# Editing a nanobody against a Bradyrhizobium DUF1488 protein

Target, a DUF1488 family protein from Bradyrhizobium sp.: MLTAGQFQDYDFNRMVVRFTMKNDEASVACAISTDAMDALEGSSRTPPDQREQQFLRLLDRIETRAAQKFSAVELEGNPPGVILRAIDFRTPL

Starting nanobody, numbered sequentially: QVQLQESGGGLVQAGGSLRLSCAASGRTSSLTAMGWFRQAPGKEREFVAAIVLGIDYTYDADSVKGRFAISRDNAKNTVYLQMNSLKPEDTAVYYCAASSSASIRRSEETFNYWGQGTQVTVSS

All structures and binding outcomes here were computed, and none was measured.

## 1. L53R+S103L+R106P

I'd call L53R+S103L+R106P a heavy loser for predicted binding against the starting baseline. The binder's Arg106, in CDR3, had rested against target Val73, while Leu53 and Ser103 only grazed the target. No reliable pose emerged. Proline may have distorted CDR3, though the edits weren't separated.

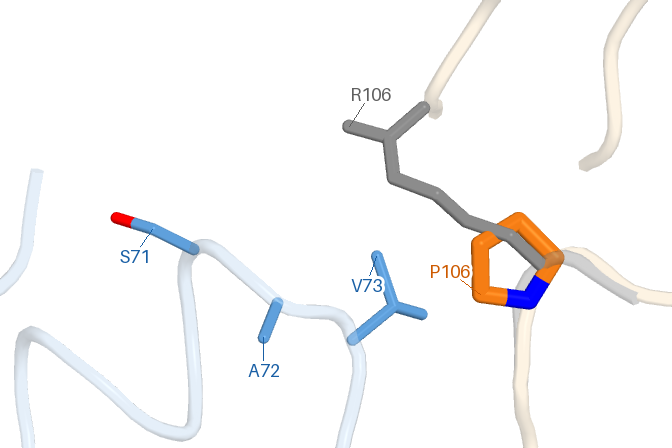
R106P beside target Ser71, Ala72 and Val73, with the old side chain gray, the new one orange and target residues blue. Each close-up shows one of several predicted models, with close polar atoms joined by dashes; a bond that most other predictions lack is treated as absent in the text.

## 2. S103N+R105T

My annotation for S103N+R105T was much worse predicted binding. In CDR3, Arg105 had lain along target Glu74 and hydrogen-bonded to the Leu75 backbone. The mutant couldn't be placed reliably, perhaps because threonine lacks arginine's reach and charge, although Asn103 may have contributed.

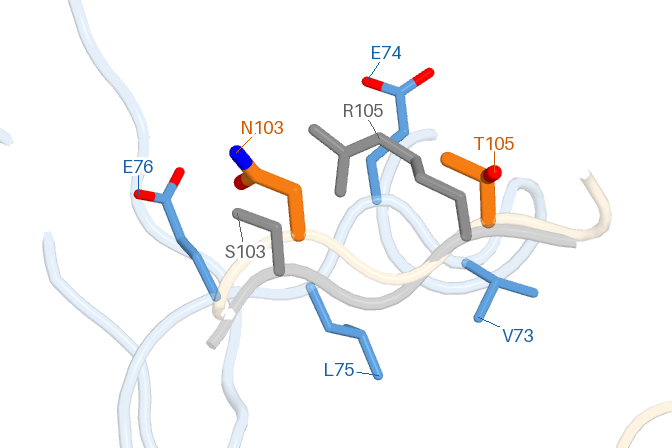
R105T and S103N near target Val73, Glu74, Leu75 and Glu76.

## 3. I104L+S107K+T110D

With I104L+S107K+T110D, the modelled complex seemed about as tightly bound, so the baseline stayed. Leu104 kept isoleucine's backbone hydrogen bond with target Leu75 but lost its contact with Pro80. Positions 107 and 110, also in CDR3, had no lasting contacts either way. Binder Arg105 let go of Glu74 and Leu75 while Thr32 met Asn78 and Pro80, possibly an even trade.

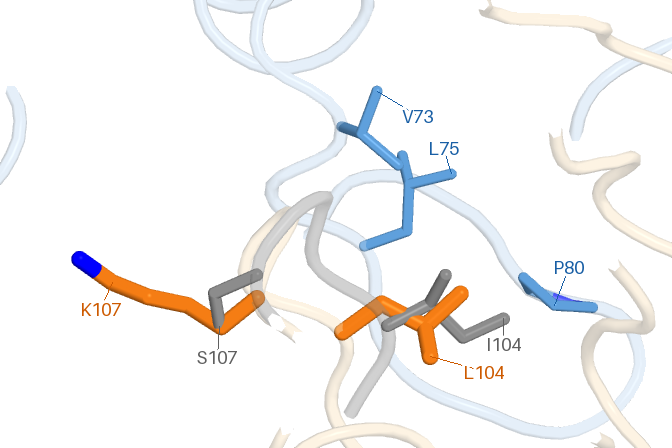
I104L and S107K with target Val73, Leu75 and Pro80.

## 4. L53S+R105N+R106Y

Mutant L53S+R105N+R106Y had sharply diminished predicted binding. It replaced both arginines lying against target Val73 to Leu75, plus CDR2's Leu53 near Pro80, and gave no dependable pose. I suspected the arginines mattered more, since Leu53 made so little contact.

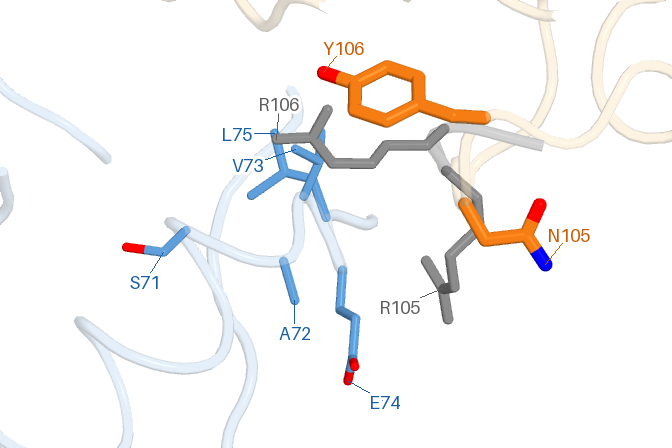
R106Y and R105N along target Ser71 to Leu75.

## 5. T32W

Relative to the baseline, T32W seemed to disfavor complex formation in the prediction. Thr32, in CDR1, had no persistent target contact, and the tryptophan mutant's pose was uncertain. The contacts didn't explain the drop, but the large ring alone was no help in this background.

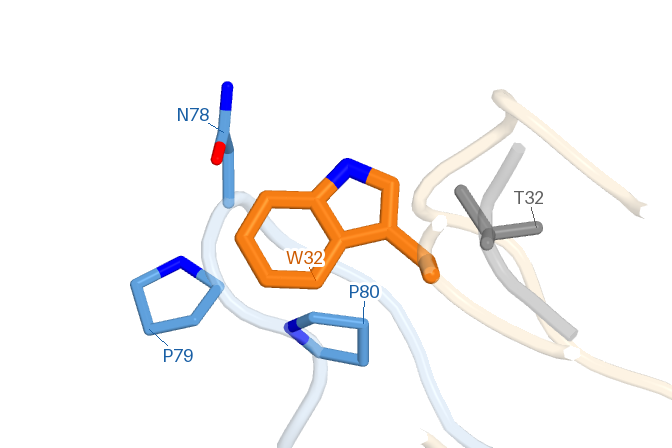
T32W near target Asn78, Pro79 and Pro80.

## 6. I104V+R105Y

I'd call I104V+R105Y a big loser for predicted binding. Ile104 and Arg105 had both hydrogen-bonded to the target's Leu75 backbone, and no trustworthy pose remained. Valine might have fallen short of Pro80, and tyrosine offered no positive charge beside Glu74.

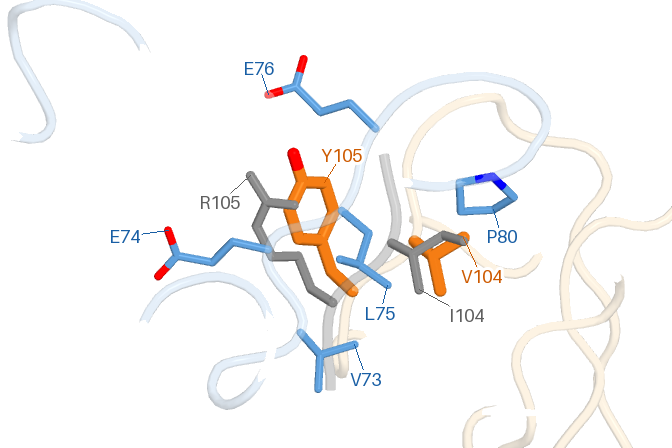
I104V and R105Y with target Val73 to Glu76 and Pro80.

## 7. T32W+G54N+Y57L

For T32W+G54N+Y57L, the annotation was better predicted binding, making it the new baseline. Trp32 now lay against target Pro79 and Pro80, whose rings suit an aromatic partner. In CDR2, Asn54 brushed those prolines, where glycine had made no lasting contact. Leu57 gave up tyrosine's hydrogen bond to the Phe70 backbone but kept the nonpolar contact.

Binder Ile55 also gained a backbone hydrogen bond to Asn23 and contact with Val28, and Ala102 met Pro80 as Val52 left it. Since T32W alone had hurt, the CDR2 edits probably let the tryptophan fit.

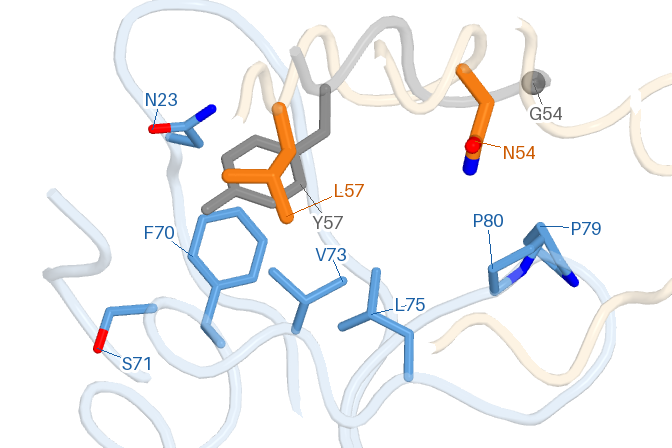
Y57L and G54N with target Asn23, Phe70, Leu75, Pro79 and Pro80.

## 8. N54G

With N54G, the modelled complex seemed far more loosely bound and had no convincing pose. This reversion showed that the baseline depended on Asn54, despite its faint contact with target Pro79 and Pro80. Asparagine may have steadied CDR2 in the shape that Trp32 and Leu57 required.

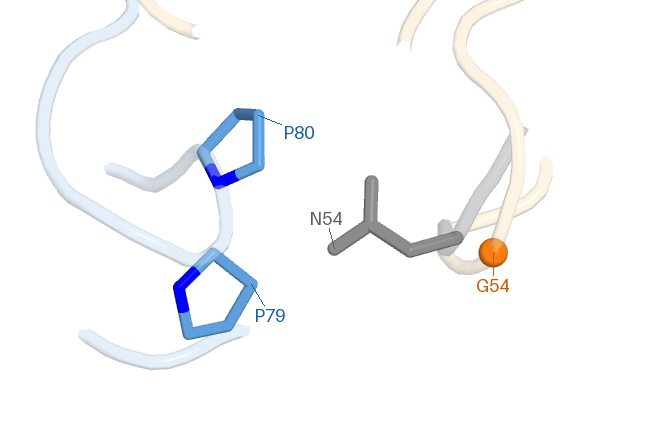
N54G beside target Pro79 and Pro80.

## 9. I55N+R105G+R106S

Mutant I55N+R105G+R106S showed greatly diminished predicted binding and no reliable pose. Asparagine put a polar group where Ile55 had nestled against target Val28 and Phe70. Glycine removed Arg105's reach to Glu74 and Leu75, while Arg106 had only skimmed Ser71 to Val73. Either of the first two losses could have been responsible.

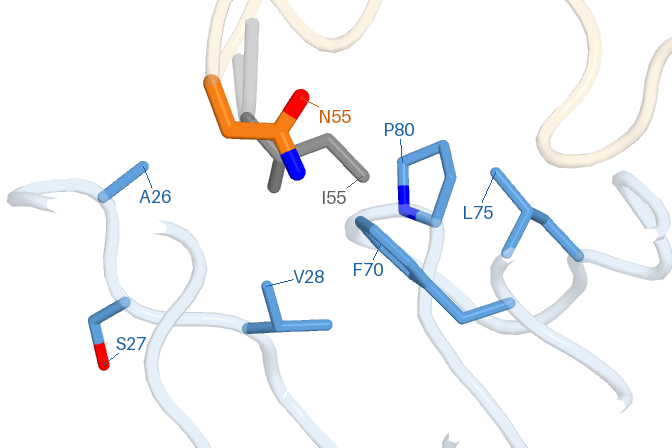
I55N, laid onto the earlier design's pose, near target Val28, Phe70, Leu75 and Pro80.

## 10. N54D

Against the baseline, N54D was predicted to strongly disfavor complex formation, and its placement was uncertain. Aspartate nearly matches asparagine in shape, but it brought a negative charge beside target Pro79 and Pro80 and lacked a side-chain hydrogen-bond donor. I inferred that the amide itself mattered, which also fit the glycine result.

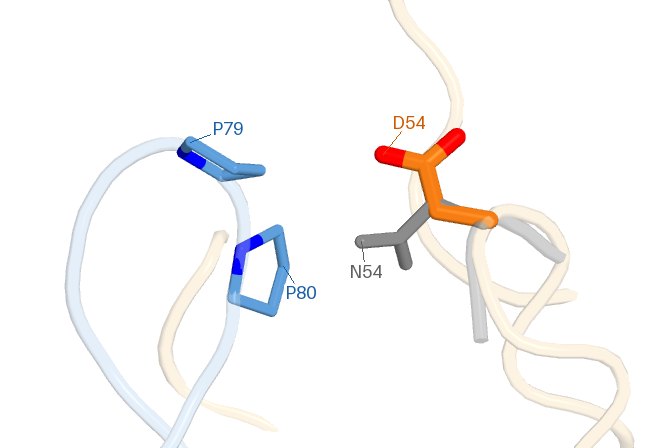
N54D, laid onto the earlier design's pose, beside target Pro79 and Pro80.

## 11. A102Y

I'd call A102Y a winner for predicted binding, and it became the baseline. In CDR3, Ala102 had touched target Pro80. Tyr102 instead leaned on Asn78 and made a backbone-to-backbone hydrogen bond with Gly77, as seen in the starting design. Its flat ring plausibly covered this loop and helped align the backbones.

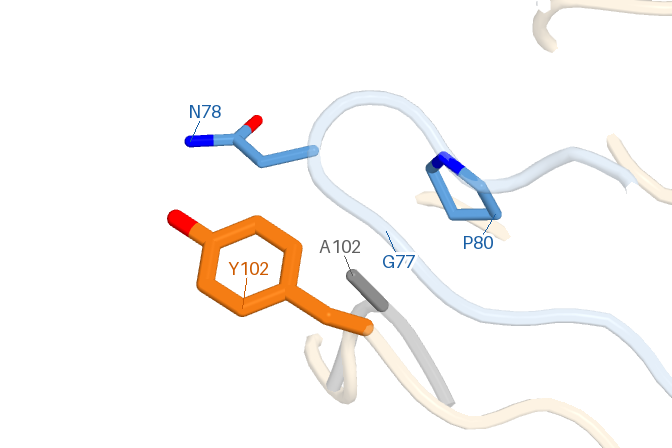
A102Y with target Gly77, Asn78 and Pro80.

## 12. W32F+I55V

The annotation for W32F+I55V was much better predicted binding, and both edits were carried forward. Phe32 still covered target Pro79 and Pro80. Val55 kept the backbone hydrogen bond to Asn23 and the contacts with Val28 and Phe70, while binder Ile104 lost some packing against Leu75. Smaller side chains may have eased crowding, but the contacts didn't explain the gain, and neither edit was tested alone.

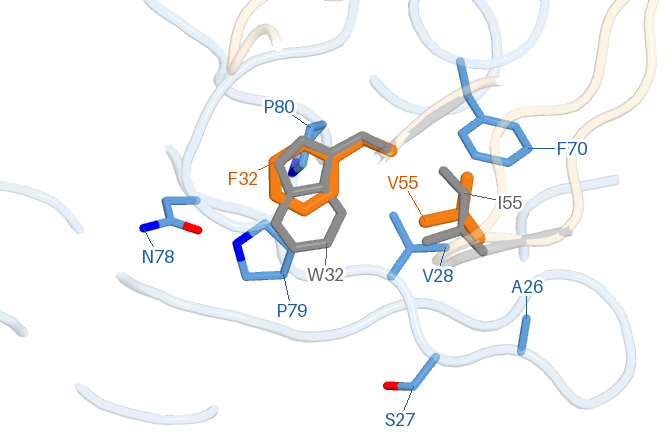
I55V and W32F with target Val28, Phe70, Pro79 and Pro80.

## 13. V52S+S103R

With V52S+S103R, the predicted complex seemed much looser and lacked a credible pose. CDR2's Val52 had made a hydrophobic contact with target Leu75, which serine would poorly replace. Ser103 had just grazed Leu75 and Glu76, and arginine may have been too bulky there despite the nearby negative charge.

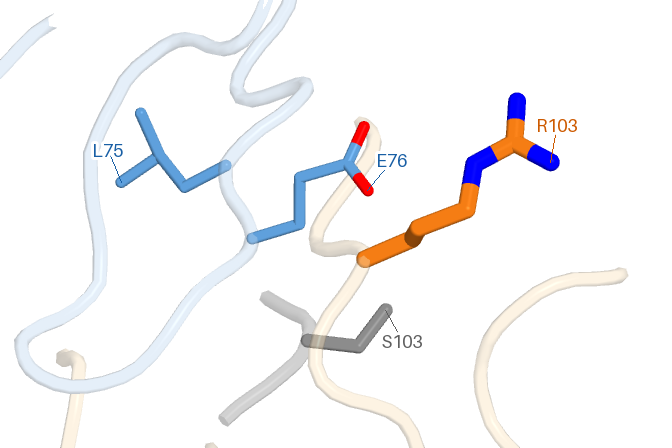
S103R beside target Leu75 and Glu76.

## 14. Y102Q

Mutant Y102Q had severely diminished predicted binding, with no dependable pose. Tyr102 had lain across target Gly77 and Asn78. Glutamine could in principle make the same backbone hydrogen bond, so the ring's broad, rigid surface was the likelier loss.

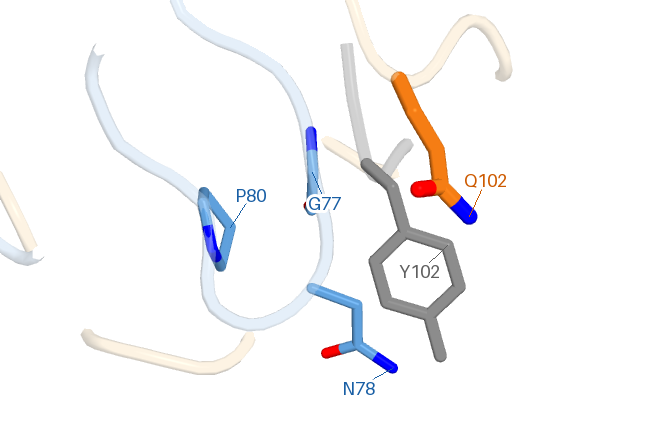
Y102Q with target Gly77, Asn78 and Pro80.

## 15. Y102W+R105K+R106W

Compared with the baseline, Y102W+R105K+R106W seemed to heavily disfavor the modelled complex, leaving its pose unresolved. Trp102 stayed aromatic beside target Gly77 and Asn78 but was bulkier. Lys105 kept the charge for Glu74 without arginine's flat hydrogen-bonding group, and Trp106 replaced the arginine against Val73. Any of these could have caused the drop.

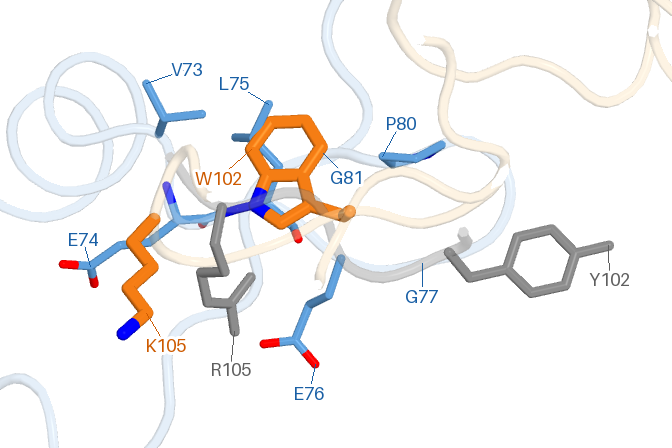
Y102W and R105K, laid onto the earlier design's pose, along target Val73 to Gly77 and Pro80.

## 16. F32I+D56S

I'd call F32I+D56S a major loser for predicted binding. Ile32 reached only target Pro80, whereas phenylalanine had also covered Pro79. In CDR2, Ser56 retained aspartate's backbone hydrogen bond to Asn23. That pointed toward the lost ring, although removing Asp56's charge may also have counted.

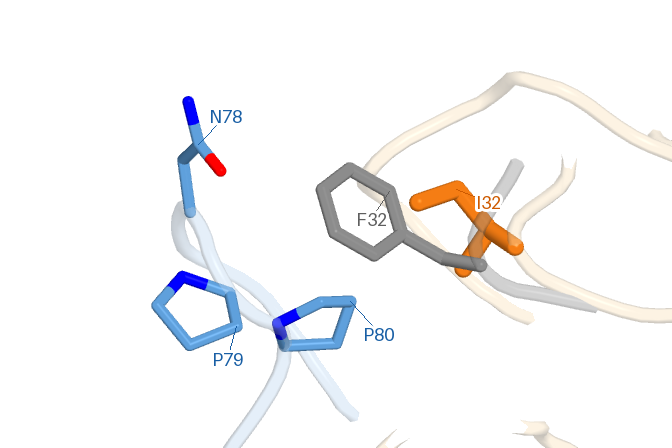
F32I near target Asn78, Pro79 and Pro80.

## 17. L57K

My annotation for L57K was far worse predicted binding, without a reliable pose. Leu57 had sat against target Phe70, as tyrosine had before it. Lysine probably suffered from bringing a charge to that hydrophobic surface.

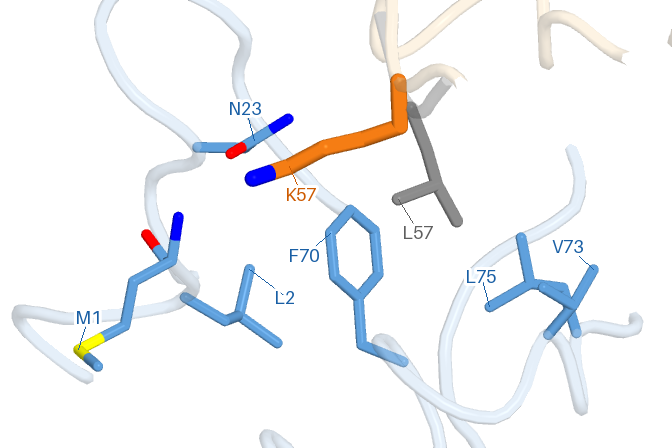
L57K, laid onto the earlier design's pose, near target Asn23, Phe70, Val73 and Leu75.

## What the predictions favored

The best design was mutant 12, carrying T32F+G54N+I55V+Y57L+A102Y. It had a confidently modelled interface and far better predicted binding than the start.

Final sequence: QVQLQESGGGLVQAGGSLRLSCAASGRTSSLFAMGWFRQAPGKEREFVAAIVLNVDLTYDADSVKGRFAISRDNAKNTVYLQMNSLKPEDTAVYYCAASSSYSIRRSEETFNYWGQGTQVTVSS

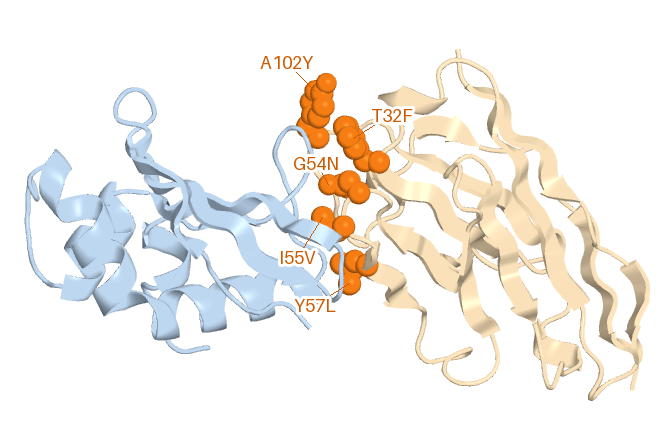
The final complex, with the target pale blue, the binder pale orange and side chains that differ from the start as orange spheres.

Along the target's Val73 to Pro80 loop, the predictions favored an aromatic at binder position 32 over the prolines, given suitable CDR2 partners, and Tyr102 over Gly77 and Asn78. They also favored the neutral amide of Asn54, which in the final model hydrogen-bonded to the Pro80 backbone.

Nonpolar binder side chains carried much of the rest: Val52 against Leu75, Val55 against Val28 and Phe70, Leu57 against Phe70, Tyr59 against Val73, and Ile104 against Pro80. The binder's backbone hydrogen-bonded to Asn23 at positions 55 and 56, to Gly77 at 102, and to Leu75 at 104.

Arg105 and Arg106 looked worth keeping against Val73 to Leu75. Every mutant replacing either fared far worse, though each carried other edits, and mutant 3 lost Arg105's contacts without a net penalty. The clearest things to avoid, according to single-edit predictions, were glycine or aspartate in place of Asn54, glutamine at 102, lysine at 57, and tryptophan at 32 without accompanying CDR2 edits.